The target is a response regulatory domain-containing protein from Azorhizobium.

Target sequence: MASAAYRPDLSDASPTVLVAEDDAFLRLMIADALRDAGITVIEAATADEAFTALAAGLVVHAVFTDVRMPGSMDGVELRRRLGAHWPDLPVVVTSGDLDPTVAAQLPDFVAKPYDLETVVVLILDRLRG

Starting minibinder sequence: MKELKVEEPVEIEEGGEKYIVFTLTIDGEKMELVVPADSPERVEKNKKRFERVVPELREILNQ

Predicted starting complex, target first:
Amino acid sequence: MASAAYRPDLSDASPTVLVAEDDAFLRLMIADALRDAGITVIEAATADEAFTALAAGLVVHAVFTDVRMPGSMDGVELRRRLGAHWPDLPVVVTSGDLDPTVAAQLPDFVAKPYDLETVVVLILDRLRG
Amino acid sequence: MKELKVEEPVEIEEGGEKYIVFTLTIDGEKMELVVPADSPERVEKNKKRFERVVPELREILNQ
Repeated sequence: MASAAYRPDLSDASPTVLVAEDDAFLRLMIADALRDAGITVIEAATADEAFTALAAGLVVHAVFTDVRMPGSMDGVELRRRLGAHWPDLPVVVTSGDLDPTVAAQLPDFVAKPYDLETVVVLILDRLRG
Repeated sequence: MKELKVEEPVEIEEGGEKYIVFTLTIDGEKMELVVPADSPERVEKNKKRFERVVPELREILNQ
């Protein structure tokens, strides 16, 4: 039995996730997996692009970011800045080569290689909460 | 002008675990995506995803 249903207005469409990944192949693969799950995906090739879009007013409900990307900041720095500006925004960080002690300090970290569906499930979980 | 070569996905086993490797080459540089291959359903889903993504990647590379 469902509880009293909240009726979404037009602004309550599918959730939006920002994916920051410089490897276009991986970026398109994870974006496709997220879209298959009903998520709207905005893609960024760098942490600088991702931060600039959010600072300009792009509204997203979660961020999935790689660590090593070209530009002025990496994904760990992106996460730190997002936490300072939008403390309730979930940020999931992924890497194949991040120092384990740094990774242990991240609230949401996914080691590469990862299963795309495992990431989708994690993102969906963070979108609920 | 960028050239994309797409290889058939291959299943490998390392340390008793199965993986599927999606491989393509962009201007001579090889790119690989390694995904766990723990169920046939997920393997097939990811192969179909790869097929959808390749044309999108070609468009990005030809910009």

All structures and binding effects here are computed predictions, not measurements.

Problem 1. The starting binder is the first working design. Its strand residue Phe22 rests on target Phe25, and its helix residue Glu56 on target Leu28. Is the F22M, E56W mutant worth pursuing?

Solution. No, it is predicted to bind far worse. Met22 reaches target Phe25 and Met29, but Trp56 finds no stable partner. Losing the Leu28 contact or the ring at position 22 could be responsible.

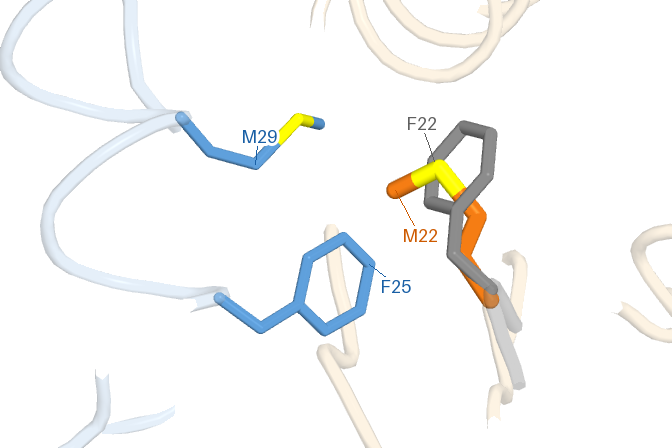
F22M beside target Phe25 and Met29, with the old side chain gray, the new one orange and target residues blue. Each close-up shows one of several predicted models, with close polar atoms joined by dashes; a bond that most other predictions lack is treated as absent in the text.

Problem 2. Binder Phe22 and the helix residue Phe50 both touch target Phe25, and Phe50 also meets target Met29. What happens to affinity with F22V and F50L?

Solution. Predicted affinity falls. Val22 loses steady contact, Leu50 keeps only target Phe25, and binder Leu33 leaves target Leu26. The smaller side chains probably cover this hydrophobic patch less fully.

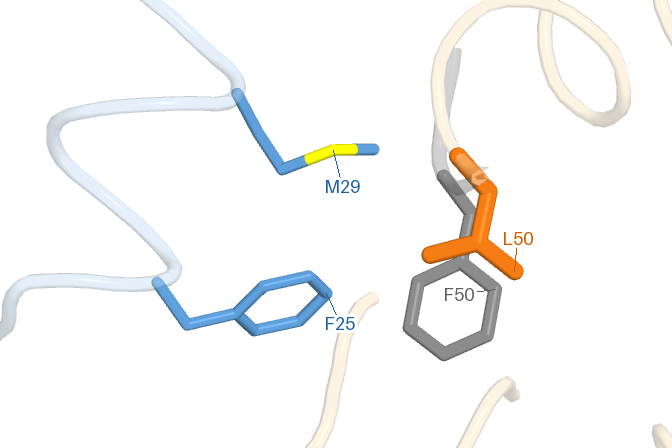
F50L beside target Phe25 and Met29.

Problem 3. On the binder's helix, Arg42 pairs with target Asp115, while Arg49 lies across target Met29 and Ala33 and forms salt bridges with target Asp32, Asp36 and Glu117. How does binding shift, if at all, with R42N and R49D?

Solution. Predicted binding shifts sharply downward, and the mutant cannot be placed reliably. Removing two positive charges and adding a negative one likely suits this acidic surface poorly.

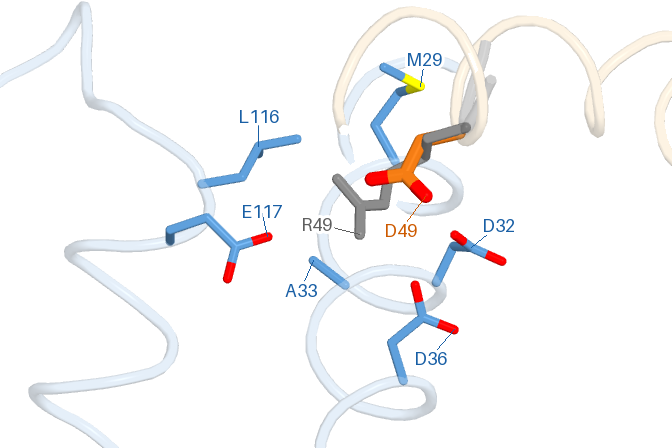
R49D laid onto the earlier design's pose, with target Met29, Asp32, Asp36 and Glu117.

Problem 4. Binder Phe50 sits against target Phe25 and Met29, and Ile60, late in the helix, against target Leu28. Does the F50R, I60M mutant outperform the working design?

Solution. No, it is predicted to underperform. Both new residues keep those partners and binder Met31 gains target Phe25, but binder Leu33 and Leu57 lose target Leu26 and Phe25, respectively. A charge amid hydrophobic residues may unsettle their packing.

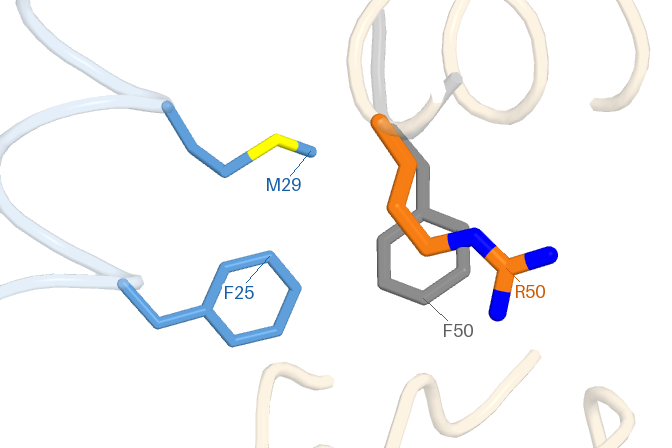
F50R beside target Phe25 and Met29.

Problem 5. Binder Arg49 bridges to the target's acids, and its neighbor Phe50 covers target Phe25 and Met29. Does the R49Y, F50I mutant bind less well than the working design?

Solution. Yes, far less well in the prediction, with no trustworthy bound arrangement. Tyrosine cannot replace arginine's salt bridges, a plausible cause, though losing the Phe50 ring may contribute.

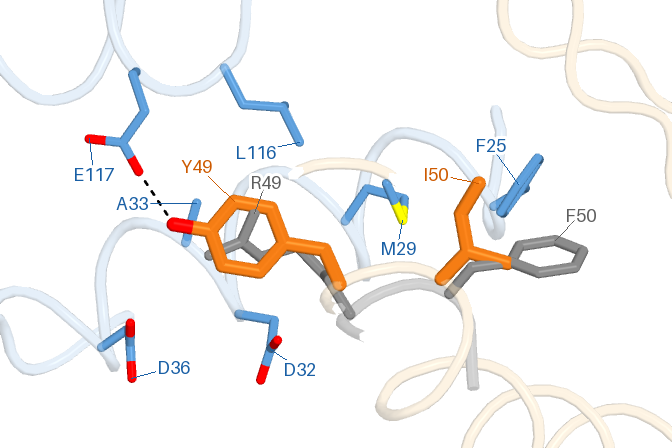
R49Y and F50I with target Phe25, Met29, Asp32, Asp36 and Glu117.

Problem 6. Arg52 in the binder's helix pairs with target Asp32 and Asp36, and binder Glu56 touches target Leu28. Is the R52E, E56T mutant worth pursuing?

Solution. No, its computed binding is far worse. Thr56 still touches target Leu28, but Glu52 brings a negative charge near target Asp32. Binder Phe22, Leu33 and Lys45 each lose a contact too, suggesting that repulsion disturbs the wider interface.

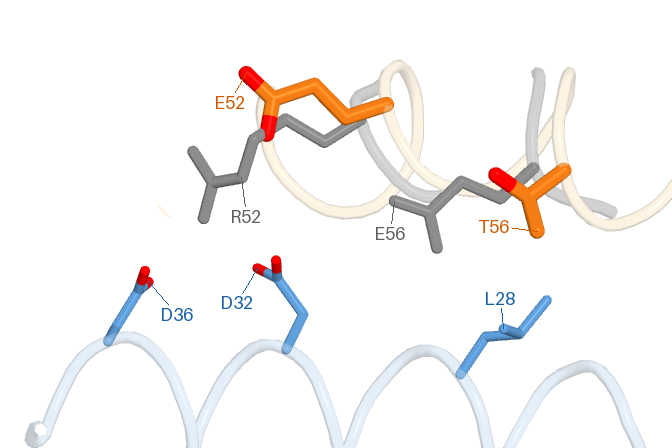
R52E and E56T with target Leu28, Asp32 and Asp36.

Problem 7. On one binder strand, Met31 only grazes target Asp23 and Phe25, and Val35 hardly reaches target Tyr114. What happens to affinity with M31Q and V35F?

Solution. Predicted affinity rises, and both edits enter the working design. Gln31 remains peripheral, whereas Phe35 settles against target Met29 and Leu116. The larger ring plausibly fills hydrophobic space beyond valine's reach, although neither edit is tested alone.

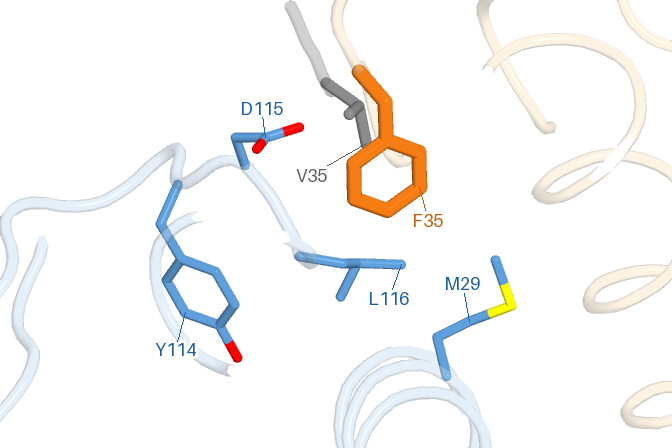
V35F with target Met29, Tyr114, Asp115 and Leu116.

Problem 8. Binder Arg49 now pairs with target Asp32 and Asp36, and binder Ile60 contacts target Leu28. How does binding shift, if at all, with R49F and I60L?

Solution. Modelled binding drops steeply, and the binder's placement becomes uncertain. All three mutants lacking Arg49 share this result, so its charge and reach probably matter, although each carries a second edit.

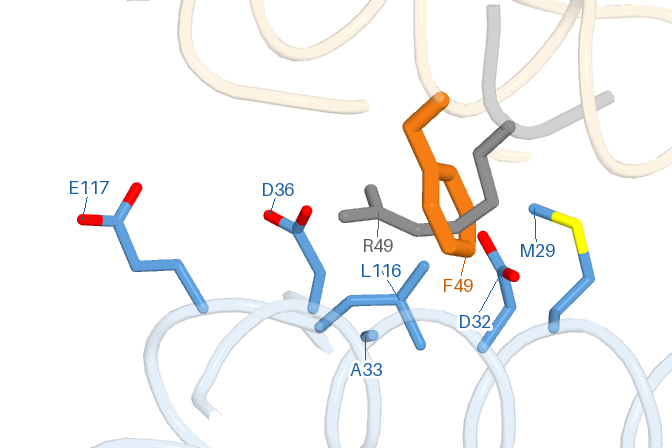
R49F with target Met29, Asp32, Asp36 and Glu117.

Problem 9. The binder's strand residue Leu24 touches target Phe25, and its Arg52 bridges target Asp32 and Asp36. Does the L24A, R52P mutant outperform the working design?

Solution. No, it is predicted to fall far short. Ala24 still meets target Phe25, but Pro52 loses both salt bridges and, lacking a backbone NH, may distort the helix. New packing of binder Lys45 against target Glu117 and binder Val53 against target Phe25 does not compensate.

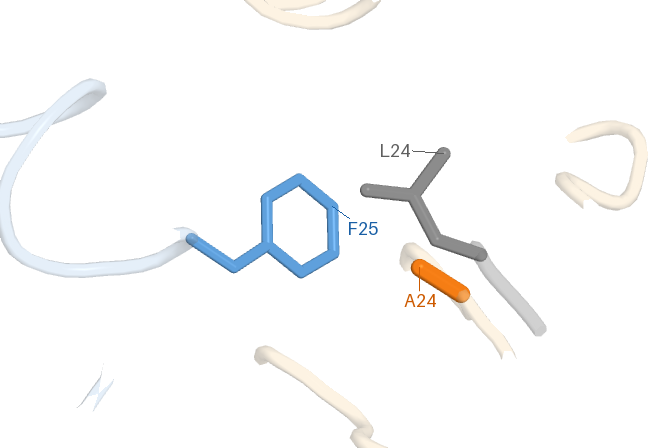
L24A beside target Phe25.

Problem 10. Binder Gln31 skims target Asp23 and Phe25, while Val53 in the binder's helix rests on target Leu28 and Met29. Does the Q31N, V53L mutant bind less well than the working design?

Solution. No, it is expected to bind about as well, and is set aside. Asn31 has no lasting contact, Leu53 adds target Phe25 and Asp32, and the binder's strands gain contacts with target Pro113 and Tyr114. The extra contacts bring no evident benefit.

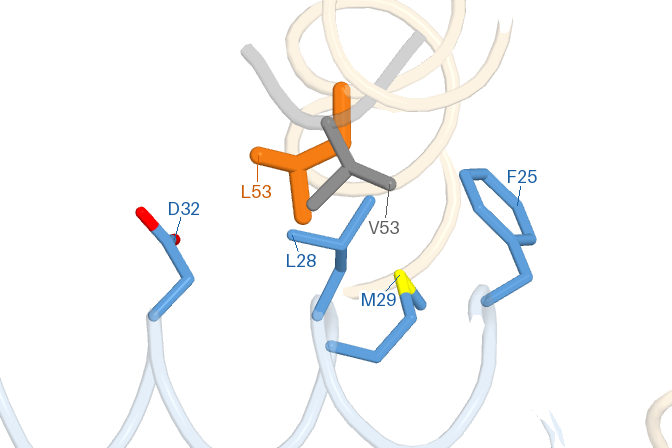
V53L with target Phe25, Leu28, Met29 and Asp32.

Problem 11. Binder Leu24 contacts target Phe25, and the binder's strand residue Pro36 contacts target Asp115. Is the L24F, P36W mutant worth pursuing?

Solution. Not for binding, which is predicted to stay about the same. Phe24 keeps target Phe25. Trp36 lies against target Tyr114 and Asp115 and forms a backbone-to-backbone hydrogen bond with Tyr114, while other strand residues also gain packing along this loop. The contacts do not explain why no gain follows.

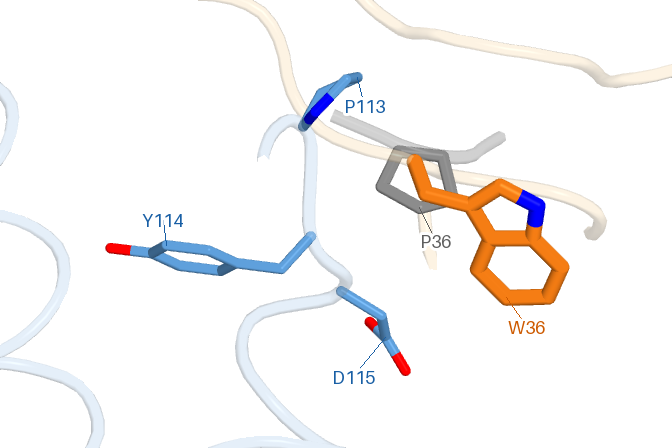
P36W with target Pro113, Tyr114 and Asp115, the old binder laid onto the new pose.

Problem 12. Binder Leu24 touches target Phe25, and Lys45 in the binder's helix pairs with target Glu117. What happens to affinity with L24I and K45R?

Solution. Computed affinity rises, and the working design takes both edits. Ile24 and Arg45 keep the same partners, so the contacts reveal no cause. A subtle change in fit is possible, but neither edit can be credited separately.

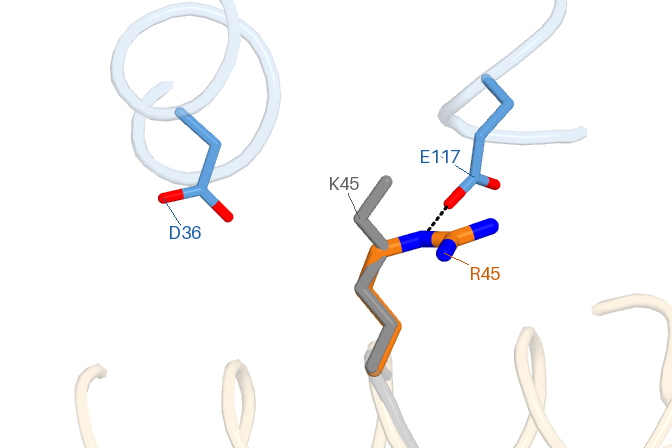
K45R with target Asp36 and Glu117.

Problem 13. Along one binder strand, Leu33 meets target Phe25 and Leu26, and Pro36 meets target Asp115. How does binding shift, if at all, with L33Y and P36E?

Solution. Predicted binding shifts upward, and this mutant becomes the working design. Tyr33 keeps target Phe25 and hydrogen-bonds to target Asp23. Glu36 lies against target Tyr114 and Asp115, bonding backbone to backbone with Tyr114. Binder Tyr19 and Val34 gain target Pro113, and binder Phe22 gains target Met29.

Tyrosine seems suited to a spot where hydrophobic surface borders an acid. Replacing proline frees a backbone NH, but Trp36 also bonds to target Tyr114 without a gain, so that bond alone may not suffice.

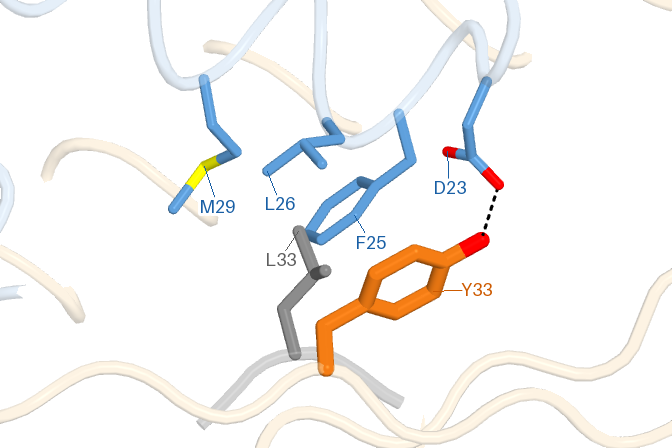
L33Y with target Asp23, Phe25, Leu26 and Met29.

Problem 14. Binder Phe35 now nestles among target Leu26, Met29, Tyr114 and Leu116, while Asp38, in a binder loop, sits near the like-charged target Asp115. Does the F35N, D38L mutant outperform the working design?

Solution. No, it underperforms in the prediction. Leu38 makes no consistent contact. Binder Asn35 and Tyr33 gain hydrogen bonds to the target's backbone, but the Phe35 packing disappears and binder Tyr19 and Phe22 disengage. Lost hydrophobic burial probably outweighs the new bonds and any relief of repulsion.

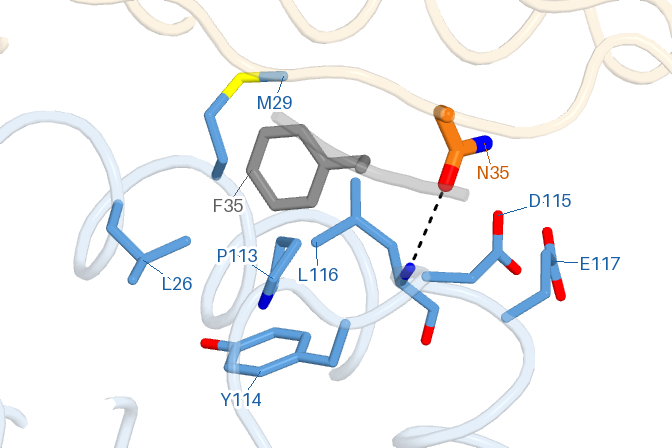
F35N with target Leu26, Met29, Tyr114 and Leu116.

Problem 15. The binder's strand residue Tyr19 leans on target Pro113, and its Glu56 on target Leu28. Does the Y19W, E56S mutant bind less well than the working design?

Solution. Yes, it is predicted to bind less well. Both contacts survive and binder Val53 adds target Asp32, leaving the decline unexplained. Every mutant replacing Glu56 fares worse, though always alongside another edit.

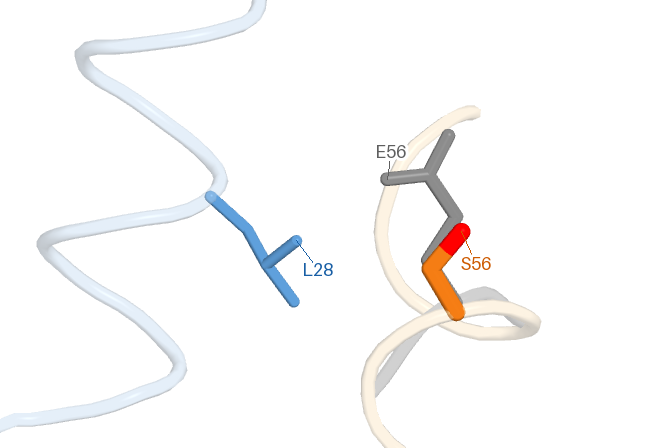
E56S beside target Leu28.

Problem 16. In the binder's helix, Arg45 pairs with target Glu117, and Asn46 just brushes target Met29 and Leu116. Is the R45K, N46Y mutant worth pursuing?

Solution. Not for binding, which is essentially unchanged in the model. Lys45 preserves the salt bridge, while Tyr46 hydrogen-bonds to target Asp115 and the backbone of target Leu116. These bonds may merely replace ones made with water.

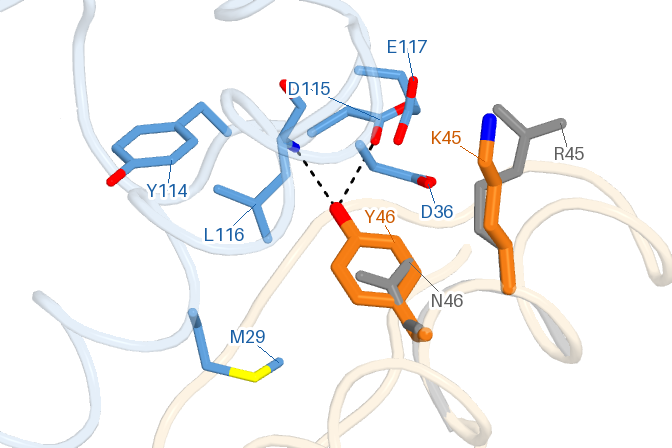
N46Y and R45K with target Met29, Asp115, Leu116 and Glu117.

Problem 17. Binder Arg45 bridges to target Glu117, and binder Arg52 to target Asp32 and Asp36. What happens to affinity with R45K and R52K?

Solution. Predicted affinity holds about steady, and the working design keeps its arginines. The lysines retain these salt bridges, suggesting that positive charge matters more here than which residue supplies it.

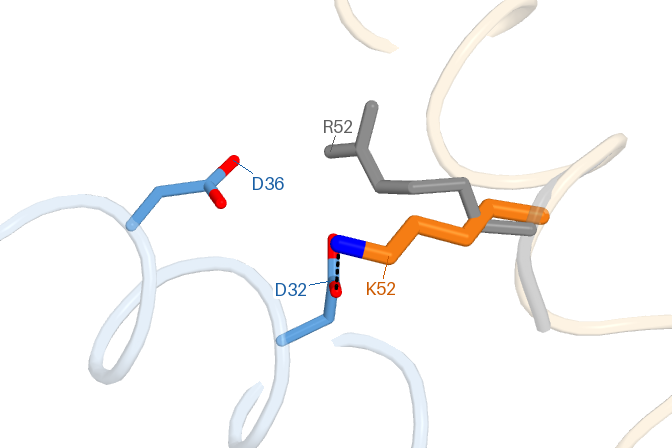
R52K with target Asp32 and Asp36.

Problem 18. Binder Asp38 lies near target Asp115, and binder Ile60 against target Leu28. How does binding shift, if at all, with D38H and I60V?

Solution. Computed binding hardly shifts, and neither edit is kept. His38 only grazes target Asp115, and Val60 scarcely reaches target Ala24 and Leu28. Reduced repulsion may offset reduced packing, or both may matter little.

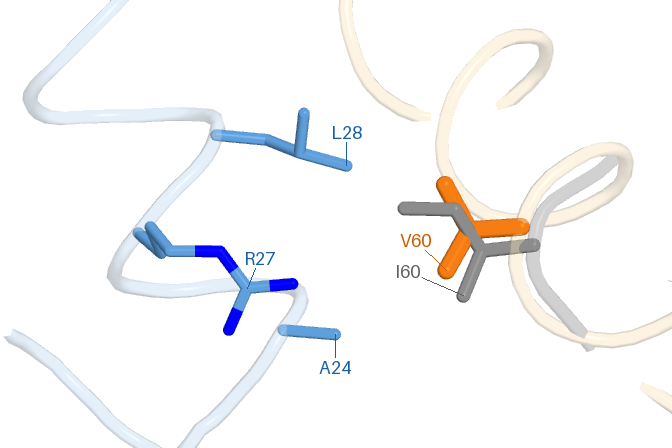
I60V with target Ala24, Arg27 and Leu28.

Problem 19. Binder Tyr19 touches target Pro113, and binder Ile24 touches target Phe25. Does the Y19D, I24L mutant outperform the working design?

Solution. No, they are predicted to perform alike, so the working design stands. Leu24 keeps target Phe25, and Asp19 leaves target Pro113, which binder Glu36 picks up. The ring at position 19 appears dispensable.

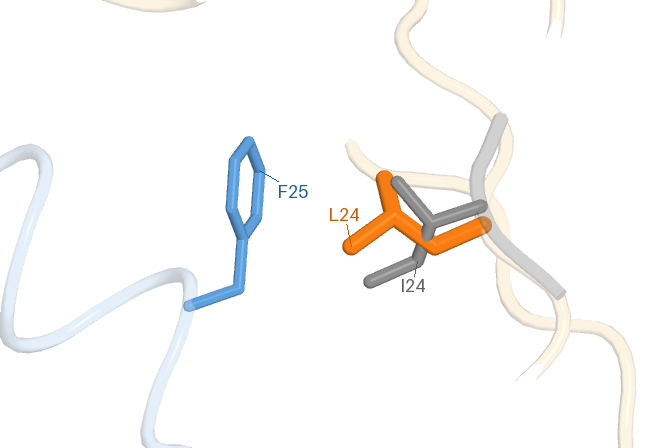
I24L beside target Phe25.

The best design overall is the mutant of Problem 13, which carries L24I, M31Q, L33Y, V35F, P36E and K45R. It is predicted to bind far better than the start, with a confidently modelled interface.

Final sequence: MKELKVEEPVEIEEGGEKYIVFTITIDGEKQEYVFEADSPERVERNKKRFERVVPELREILNQ

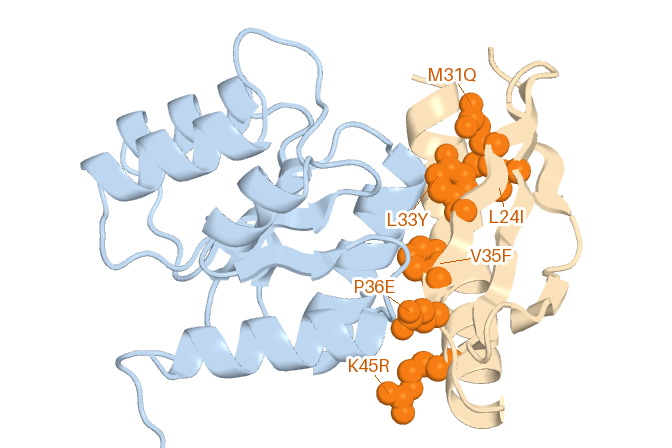
The final complex, with the target pale blue, the binder pale orange and side chains that differ from the start as orange spheres.

The predictions favor a binder that covers the target's hydrophobic patch at Phe25, Leu28 and Met29 and meets the neighboring acids with positive charge. On the binder's helix, that means arginine at 49 and either arginine or lysine at 45 and 52, facing target Asp32, Asp36 and Glu117, with Arg42 paired to target Asp115. Binder Phe22 and Phe50 cover the patch, supported by hydrophobic residues at 24, 53 and 57, and Glu56 seems worth keeping.

On the strand beside the target's loop, the favored combination is Tyr33, a large hydrophobic residue such as Phe35, and a backbone at 36 free to bond with target Tyr114. Because the edits come in pairs, these individual roles remain inferences. The predictions disfavor acidic or neutral replacements at binder positions 49 and 52, proline within the helix, and smaller or polar substitutes for the interface phenylalanines, even when new contacts appear elsewhere.